The target is a SpoVT-AbrB domain-containing protein from Hyphomicrobiales, and the sequence used here may be just one domain of it. Its binding site combines a helix near the C-terminus with neighbouring strands and loops, offering both nonpolar surface and several arginines.

Target sequence: MKAGRPPSWNPVAHLNSEVWTDVLTLASKARVTFPPAIRQRLPWLRGGAKYLLAVSEPGRRAELLPWDPTGQQAIERVRAAIDAAEAPERDDLALAAMDRFVRLSLDDAGRTTLSAPLASHLDTEVDQRVRVVVRGPRLWLWSERRWEAGRAARIAILANAERG

The starting design is a helical minibinder of 88 residues: SEALDAILSGFKTKREIRRYRRRVFRAADQLIADLRRELAGARAEYARSGTREARARVEDLEERLEAAIDVRMEFADIFRWYLPRAPN

All structures and binding effects here are computed rather than measured, so they may be mistaken.

At the outset, the binder's second helix lies against target Ala153, Ile157 and Ala161. Its third helix forms salt bridges with target Arg61, Arg146 and Arg154, while its first reaches target Val19, Arg135 and Leu158. Each mutant is made from, and compared with, the best design so far, called the incumbent. Edits are always to the binder.

The first mutant pairs Arg23Glu with Ala67Gly and is predicted to be neutral, so the starting design stays. In the second helix, Arg23 hydrogen-bonds to the backbone of target Ala161; glutamate loses that bond but still rests against the alanine. In the third helix, position 67 only grazes the target before and after. The hydrogen bond appears dispensable here.

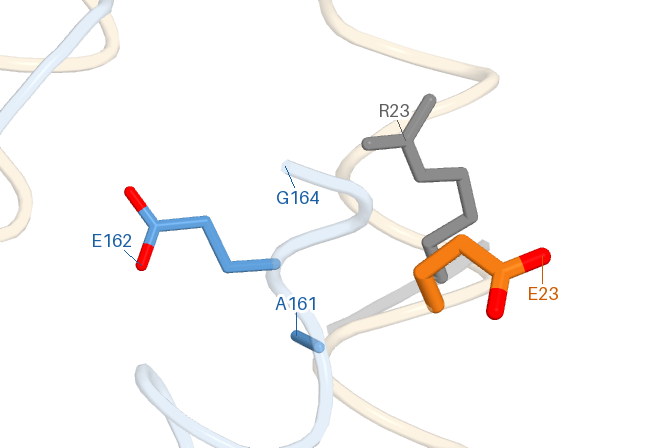
Arg23Glu beside target Ala161, Glu162 and Gly164, with the old side chain gray, the new one orange and target residues blue. These views use one predicted model apiece and draw its polar contacts as dashes; the text goes by what most predictions agree on, which may be fewer bonds.

With Glu2Ala and Ile78Pro, computed binding goes down. Position 2 has little contact to lose, but Ile78 lies against target Arg135, whereas the proline meets target Leu93 in a shifted pose. Binder Glu74 finds a salt bridge to target Arg61, while binder Asp5 loses its bridge to Arg135. Proline lacks the backbone NH that a helix needs, so distortion of the third helix is a plausible cause.

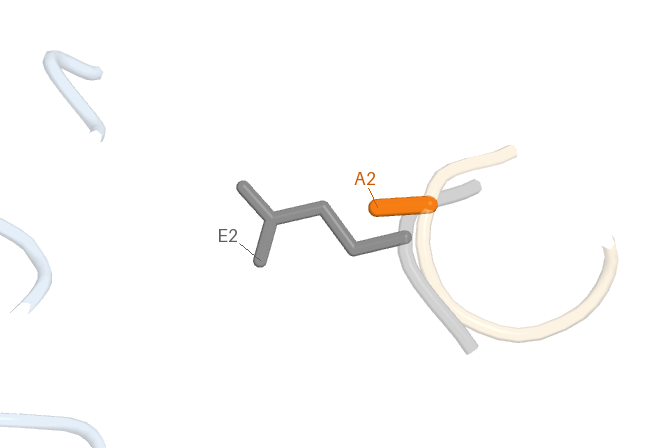
Glu2Ala, with the old binder laid onto the new pose and no target residue near enough to draw.

Tyr20Phe, Met73Asp and Ala86Ser together leave predicted affinity about level, and are not kept. Removing the hydroxyl at position 20, in the second helix, ends a hydrogen bond to target Glu162, but the ring packs against that residue and Ala161. Asp73 gives up methionine's contact with target Pro58, and loop position 86 remains free of the target. New contacts from binder Ile7 and Val24 to target Glu162 and Ala161, respectively, may offset the losses.

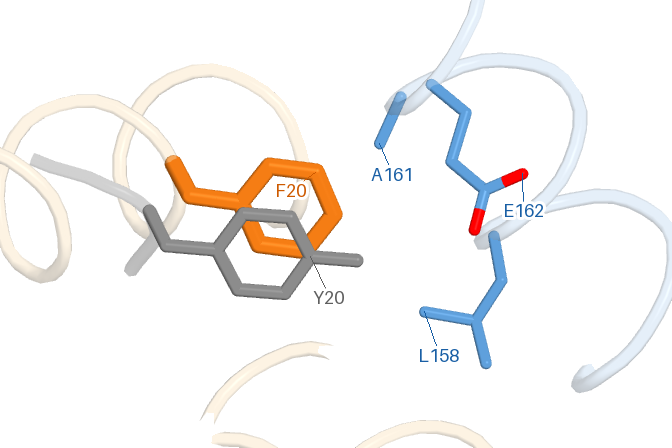
Tyr20Phe with target Leu158, Ala161 and Glu162.

Next come Val24Tyr and Ala27Leu, and predicted affinity falls sharply. In the incumbent, Ala27 sits against target Ile157, Asn160 and Ala161, and Val24 brushes the same helix. The mutant cannot be placed reliably on the target. Both edits add bulk where two helices approach closely, which suggests crowding, though either could be responsible.

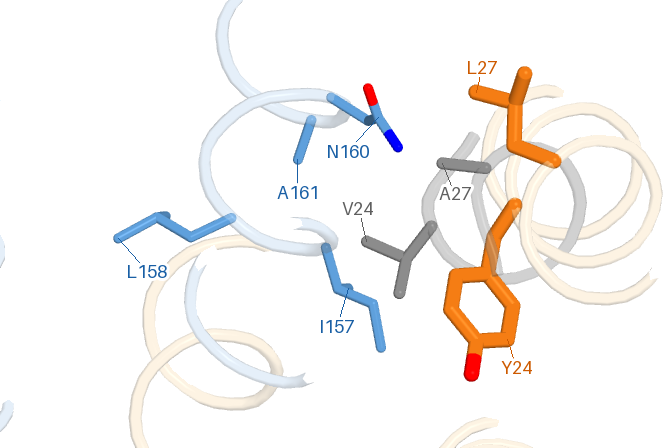
Ala27Leu and Val24Tyr with target Ile157, Leu158, Asn160 and Ala161.

Leu4His with Ala28Val is predicted to be strongly deleterious. Leu4 in the first helix normally covers target Leu158, and Ala28 in the second touches target Ile157; after the edits, the binder's position is uncertain. Histidine is a more polar partner for leucine, and valine's branching next to the backbone suits helices poorly. Either might unsettle this nonpolar patch.

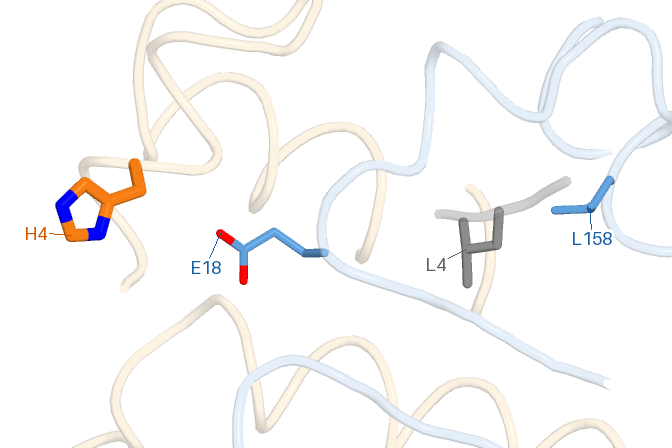
Leu4His with target Glu18 and Leu158, the mutant laid onto the earlier design's pose.

With Ala28Met and Gln30Arg, computed binding goes up by a wide margin, and this mutant becomes the incumbent. Met28 touches target Ile157, as alanine did, while position 30 makes no lasting target contact in either form. Binder Trp81 gains target Val19 and leaves Pro137, and binder Val71 leaves target Ala153. A flexible, helix-friendly methionine may fit against Ile157 in a way valine cannot, but the contacts do not explain so large a gain or say which edit supplies it.

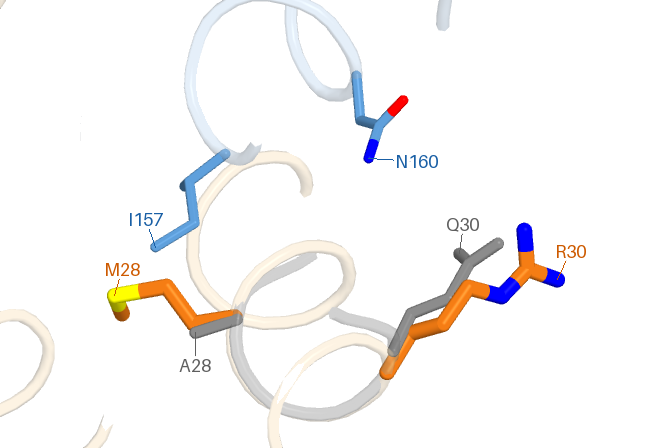
Ala28Met and Gln30Arg with target Ile157 and Asn160.

The combination of Ala3Trp, Phe75Tyr and Asp77Gly makes predicted affinity fall steeply. Beforehand, Ala3 just reaches target Leu158, Phe75 lies across target Arg154, Ile157 and Leu158, and Asp77 pairs with target Arg61. No dependable complex emerges afterward. Glycine removes a charge partner and tends to loosen a helix, while both other edits demand more room, so the cause is unresolved.

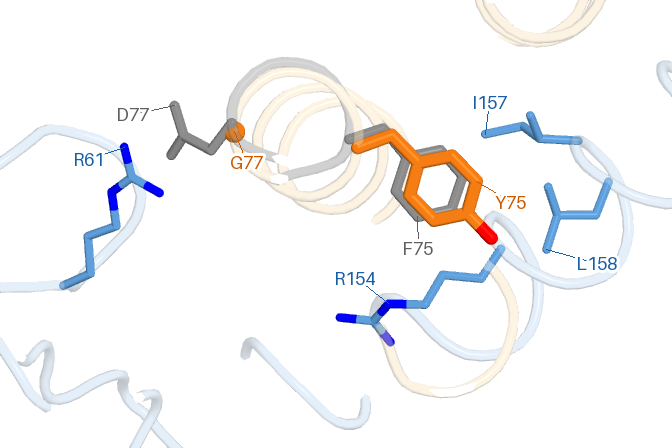
Phe75Tyr and Asp77Gly with target Arg61, Arg154, Ile157 and Leu158, the mutant laid onto the earlier design's pose.

Ser1Ala, Phe11Tyr and Glu16Lys are together predicted to be highly deleterious. Position 1 only skims the target, and positions 11 and 16 have no stable contact with it before or after. Yet binder Ile78 loses target Arg135, and binder Trp81 loses target Glu18 and Val19, although Glu2 and Ala27 of the binder pick up contacts. The effect seems indirect, and the edited residues' own contacts do not account for it.

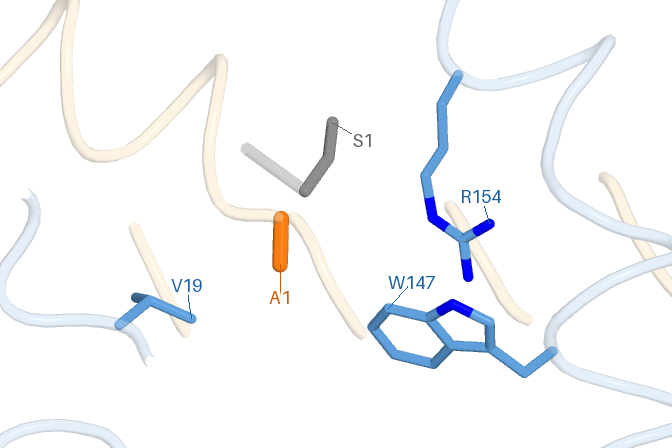
Ser1Ala with target Val19, Trp147 and Arg154.

When Glu74Leu is joined by Asp77Glu, computed binding goes far down. Glu74, in the third helix, does two jobs in the incumbent: it packs against target Trp142, Trp147 and Arg154, and its carboxylate pairs with that arginine. Leucine could supply only the packing. Glutamate at 77 keeps the charge that faced target Arg61 but changes its reach. The mutant has no trustworthy pose, so disruption of these bridges is an inference.

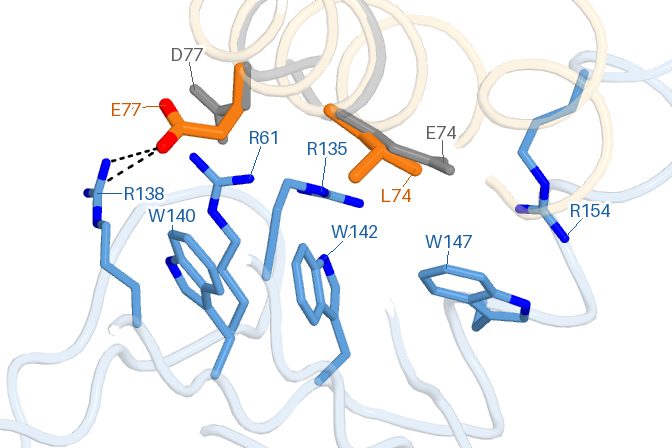
Glu74Leu and Asp77Glu with target Arg61, Arg135, Trp142, Trp147 and Arg154.

For Ser9Phe with Met73Glu, predicted affinity falls a long way. Ser9, in the first helix, lies at the fringe of the site near target Val12, and Met73 rests on target Pro58. The new binder finds no convincing placement. Since an acid at 73 was tolerated in an earlier combination, the bulky ring at 9 is a suspect, though the acid and the background both differ here.

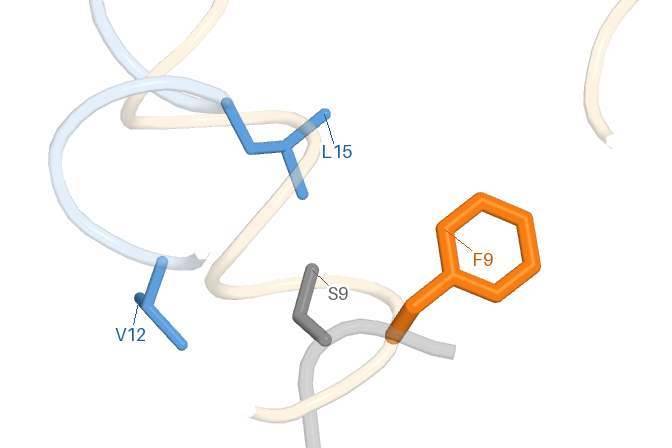
Ser9Phe with target Val12 and Leu15, the mutant laid onto the earlier design's pose.

Another mutant carries Tyr20Met and Met73Asp, and its computed binding goes down markedly. Tyrosine packs against target Ala161 and Glu162 and hydrogen-bonds to the latter; methionine hardly reaches Ala161. Asp73 again lets go of target Pro58, and binder Trp81 and Tyr82 lose target Val19 and Leu15, respectively. The earlier neutral result had Asp73 alongside Phe20, which hints that the aromatic ring matters more than its hydroxyl, although the incumbent has since changed.

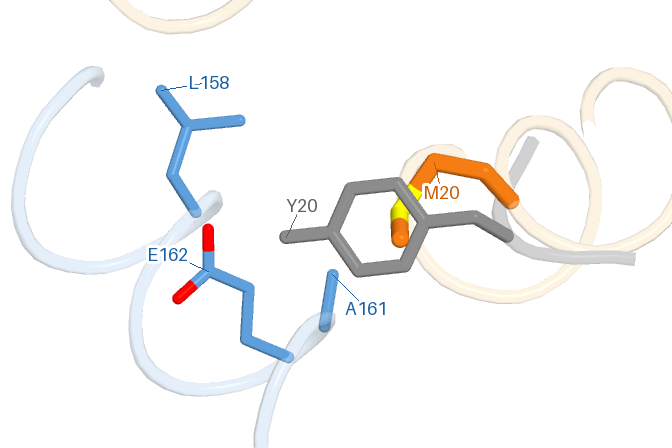
Tyr20Met with target Leu158, Ala161 and Glu162.

Asp5Glu and Thr13Lys are predicted to be severely deleterious as a pair. The longer acid at 5 keeps the salt bridge to target Arg135 and adds contact with Val19, while loop position 13 stays off the target. Meanwhile, binder Trp81 loses target Glu18 and Val19, and binder Tyr82 loses target Leu15. Glu5 may displace the tryptophan from this patch: preserving a salt bridge does not guarantee preserving its surroundings.

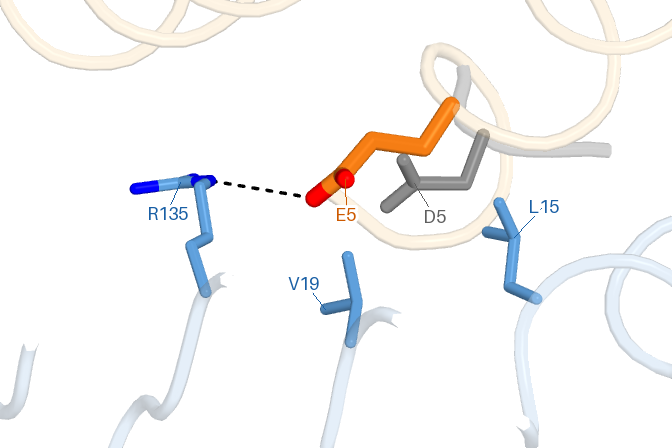
Asp5Glu with target Leu15, Val19 and Arg135.

With Leu31Phe and Glu74Asp, predicted affinity falls. In the second helix, Phe31 retains leucine's contacts with target Ala153 and Ile157 and adds Ala156. The shorter Asp74 still touches target Trp142, but leaves Trp147 and Arg154 and pairs with Arg61 and Arg135 instead. Binder Trp81 also loses target Val19. The new bridges may be a poor substitute for the one to Arg154, though the larger ring at 31 could contribute.

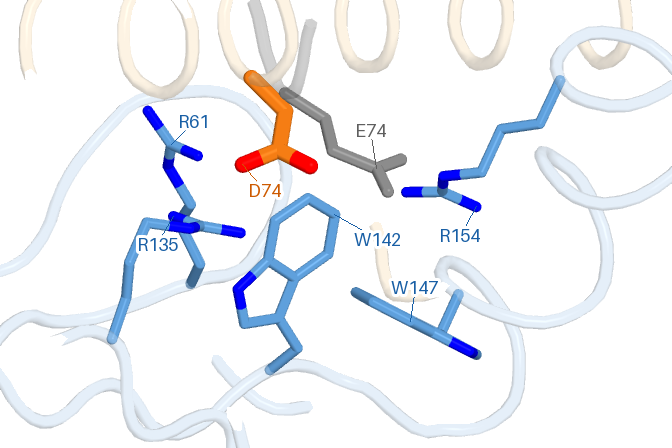
Glu74Asp with target Arg61, Arg135, Trp142, Trp147 and Arg154.

Phe75Tyr, Ala76Arg and Trp81Phe, all in the third helix, are predicted to be beneficial, and the mutant takes over as incumbent. Tyr75 keeps its contacts with target Arg154, Ile157 and Leu158, so tyrosine can fit here despite the earlier mutant that contained it. Phe81 covers target Glu18, Val19, Arg135 and Gly136, as tryptophan did. Arg76 comes close to target Arg61, ordinarily an unfavorable pairing. Elsewhere, binder Tyr82 leaves target Leu15, and binder Arg85 gains a salt bridge to target Glu18. The smaller ring at 81 may make room for that bridge, but no edit can be credited alone.

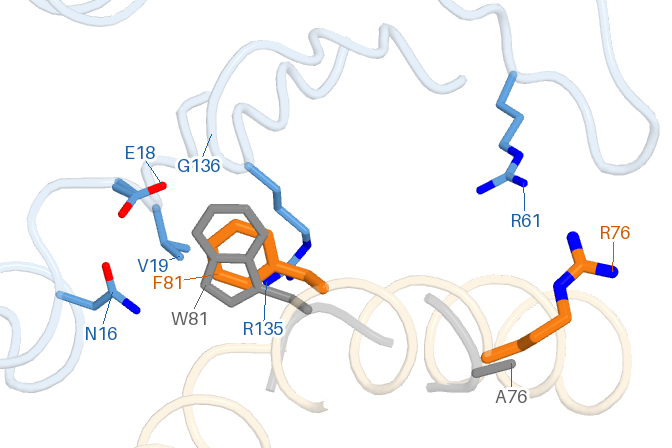
Trp81Phe and Ala76Arg with target Asn16, Glu18, Val19, Arg61, Arg135 and Gly136.

Computed binding goes down drastically with Ala67Leu, Glu74Leu and Phe81Ser. The incumbent's Ala67 sits against target Ala149, Glu74 bridges to target Arg154, and Phe81 covers the patch around target Val19. The edits add bulk at the first spot, remove charge at the second and strip the ring from the third. Any of these could explain why no clear docking arrangement remains.

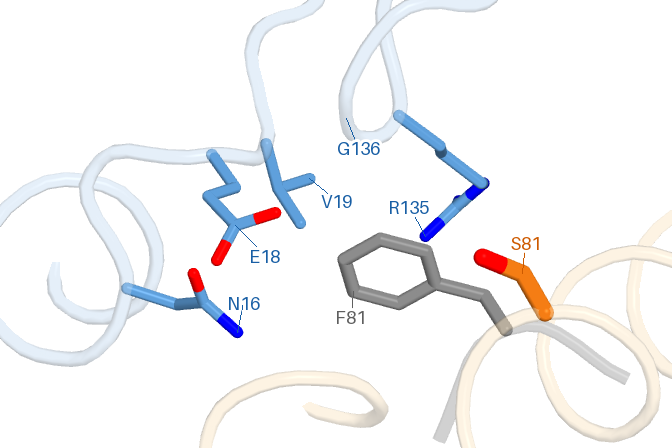
Phe81Ser with target Asn16, Glu18, Val19, Arg135 and Gly136, the mutant laid onto the earlier design's pose.

Arg52Glu with Asp77Glu brings a large fall in predicted affinity. Position 52 makes no persistent target contact with either charge. Glu77 loses aspartate's salt bridge to target Arg61 and finds no replacement, and binder Arg76 also moves away from that arginine. The bridge seems to depend on side-chain length as well as charge, though an indirect effect from position 52 remains possible.

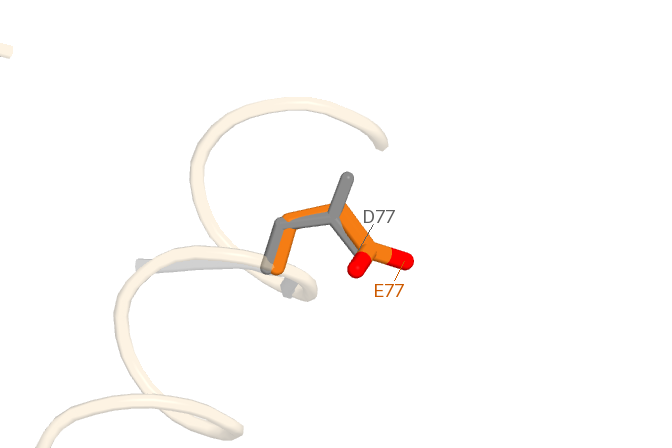
Asp77Glu, with the old binder laid onto the new pose and no target residue within drawing range.

The pair Ser9Asn and Glu74Lys is predicted to be very deleterious. Ser9 only lightly touches target Leu15 and Asn16, whereas Glu74 lies against target Trp142 and Trp147 and pairs with Arg154. Lysine would turn that attraction into repulsion, the likelier reason that the binder's placement becomes unreliable.

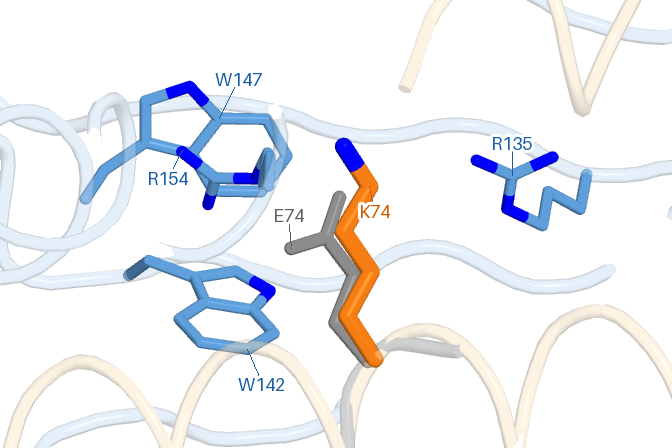
Glu74Lys with target Arg135, Trp142, Trp147 and Arg154, the mutant laid onto the earlier design's pose.

With Ala27Leu and Ala67His, computed binding goes down heavily. Both alanines face the target's C-terminal helix, Ala27 at Ile157, Asn160 and Ala161, and Ala67 at Ala149. The mutant yields no credible complex. Every mutant enlarging either alanine has fared this way, while glycine at 67 was tolerated, suggesting that space is tight.

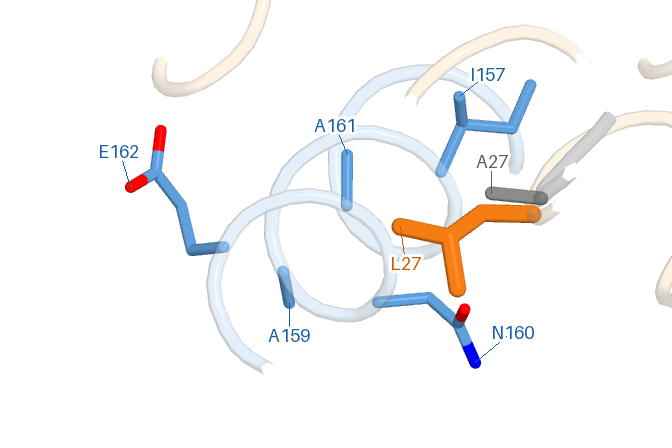
Ala27Leu with target Ile157, Ala159, Asn160, Ala161 and Glu162, the mutant laid onto the earlier design's pose.

The best design overall carries Ala28Met, Gln30Arg, Phe75Tyr, Ala76Arg and Trp81Phe. Its predicted binding is far better than that of the start, and its interface is modelled with confidence.

Final sequence: SEALDAILSGFKTKREIRRYRRRVFRAMDRLIADLRRELAGARAEYARSGTREARARVEDLEERLEAAIDVRMEYRDIFRFYLPRAPN

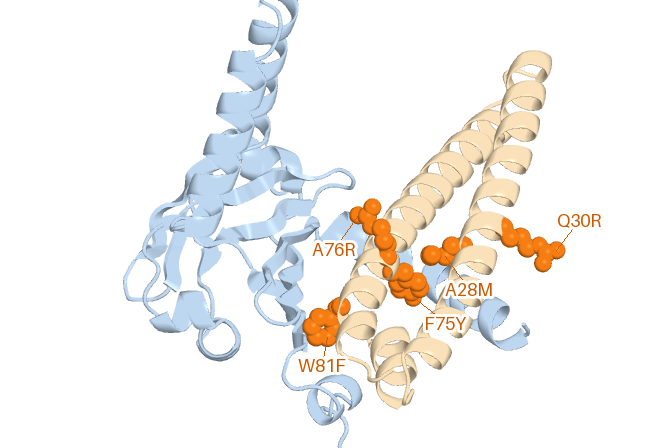
The whole final complex, with the target pale blue, the binder pale orange and side chains that differ from the start shown as orange spheres.

What does this target want from a binder? Because edits always came in groups, each preference is an inference. The predictions favor nonpolar cover for target Ile157 and Leu158, supplied by binder Leu4, Met28, Leu31 and a phenylalanine or tyrosine at 75. They favor small residues at binder positions 27 and 67, an aromatic ring at 20 against target Ala161 and Glu162, and another at 81 over target Val19 and Gly136, with Ile78 resting on target Arg135.

They also favor acids of the right length facing the target's arginines: Glu74 for Arg154, Asp77 for Arg61 and Asp5 for Arg135. Binder Asp70 pairs with target Arg146 and binder Arg85 with target Glu18, though neither was edited. The predictions argue against bulk where the helices meet closely, proline or glycine along the contact face of the third helix near 77 and 78, removing or reversing the charge at 74, and treating aspartate and glutamate as interchangeable.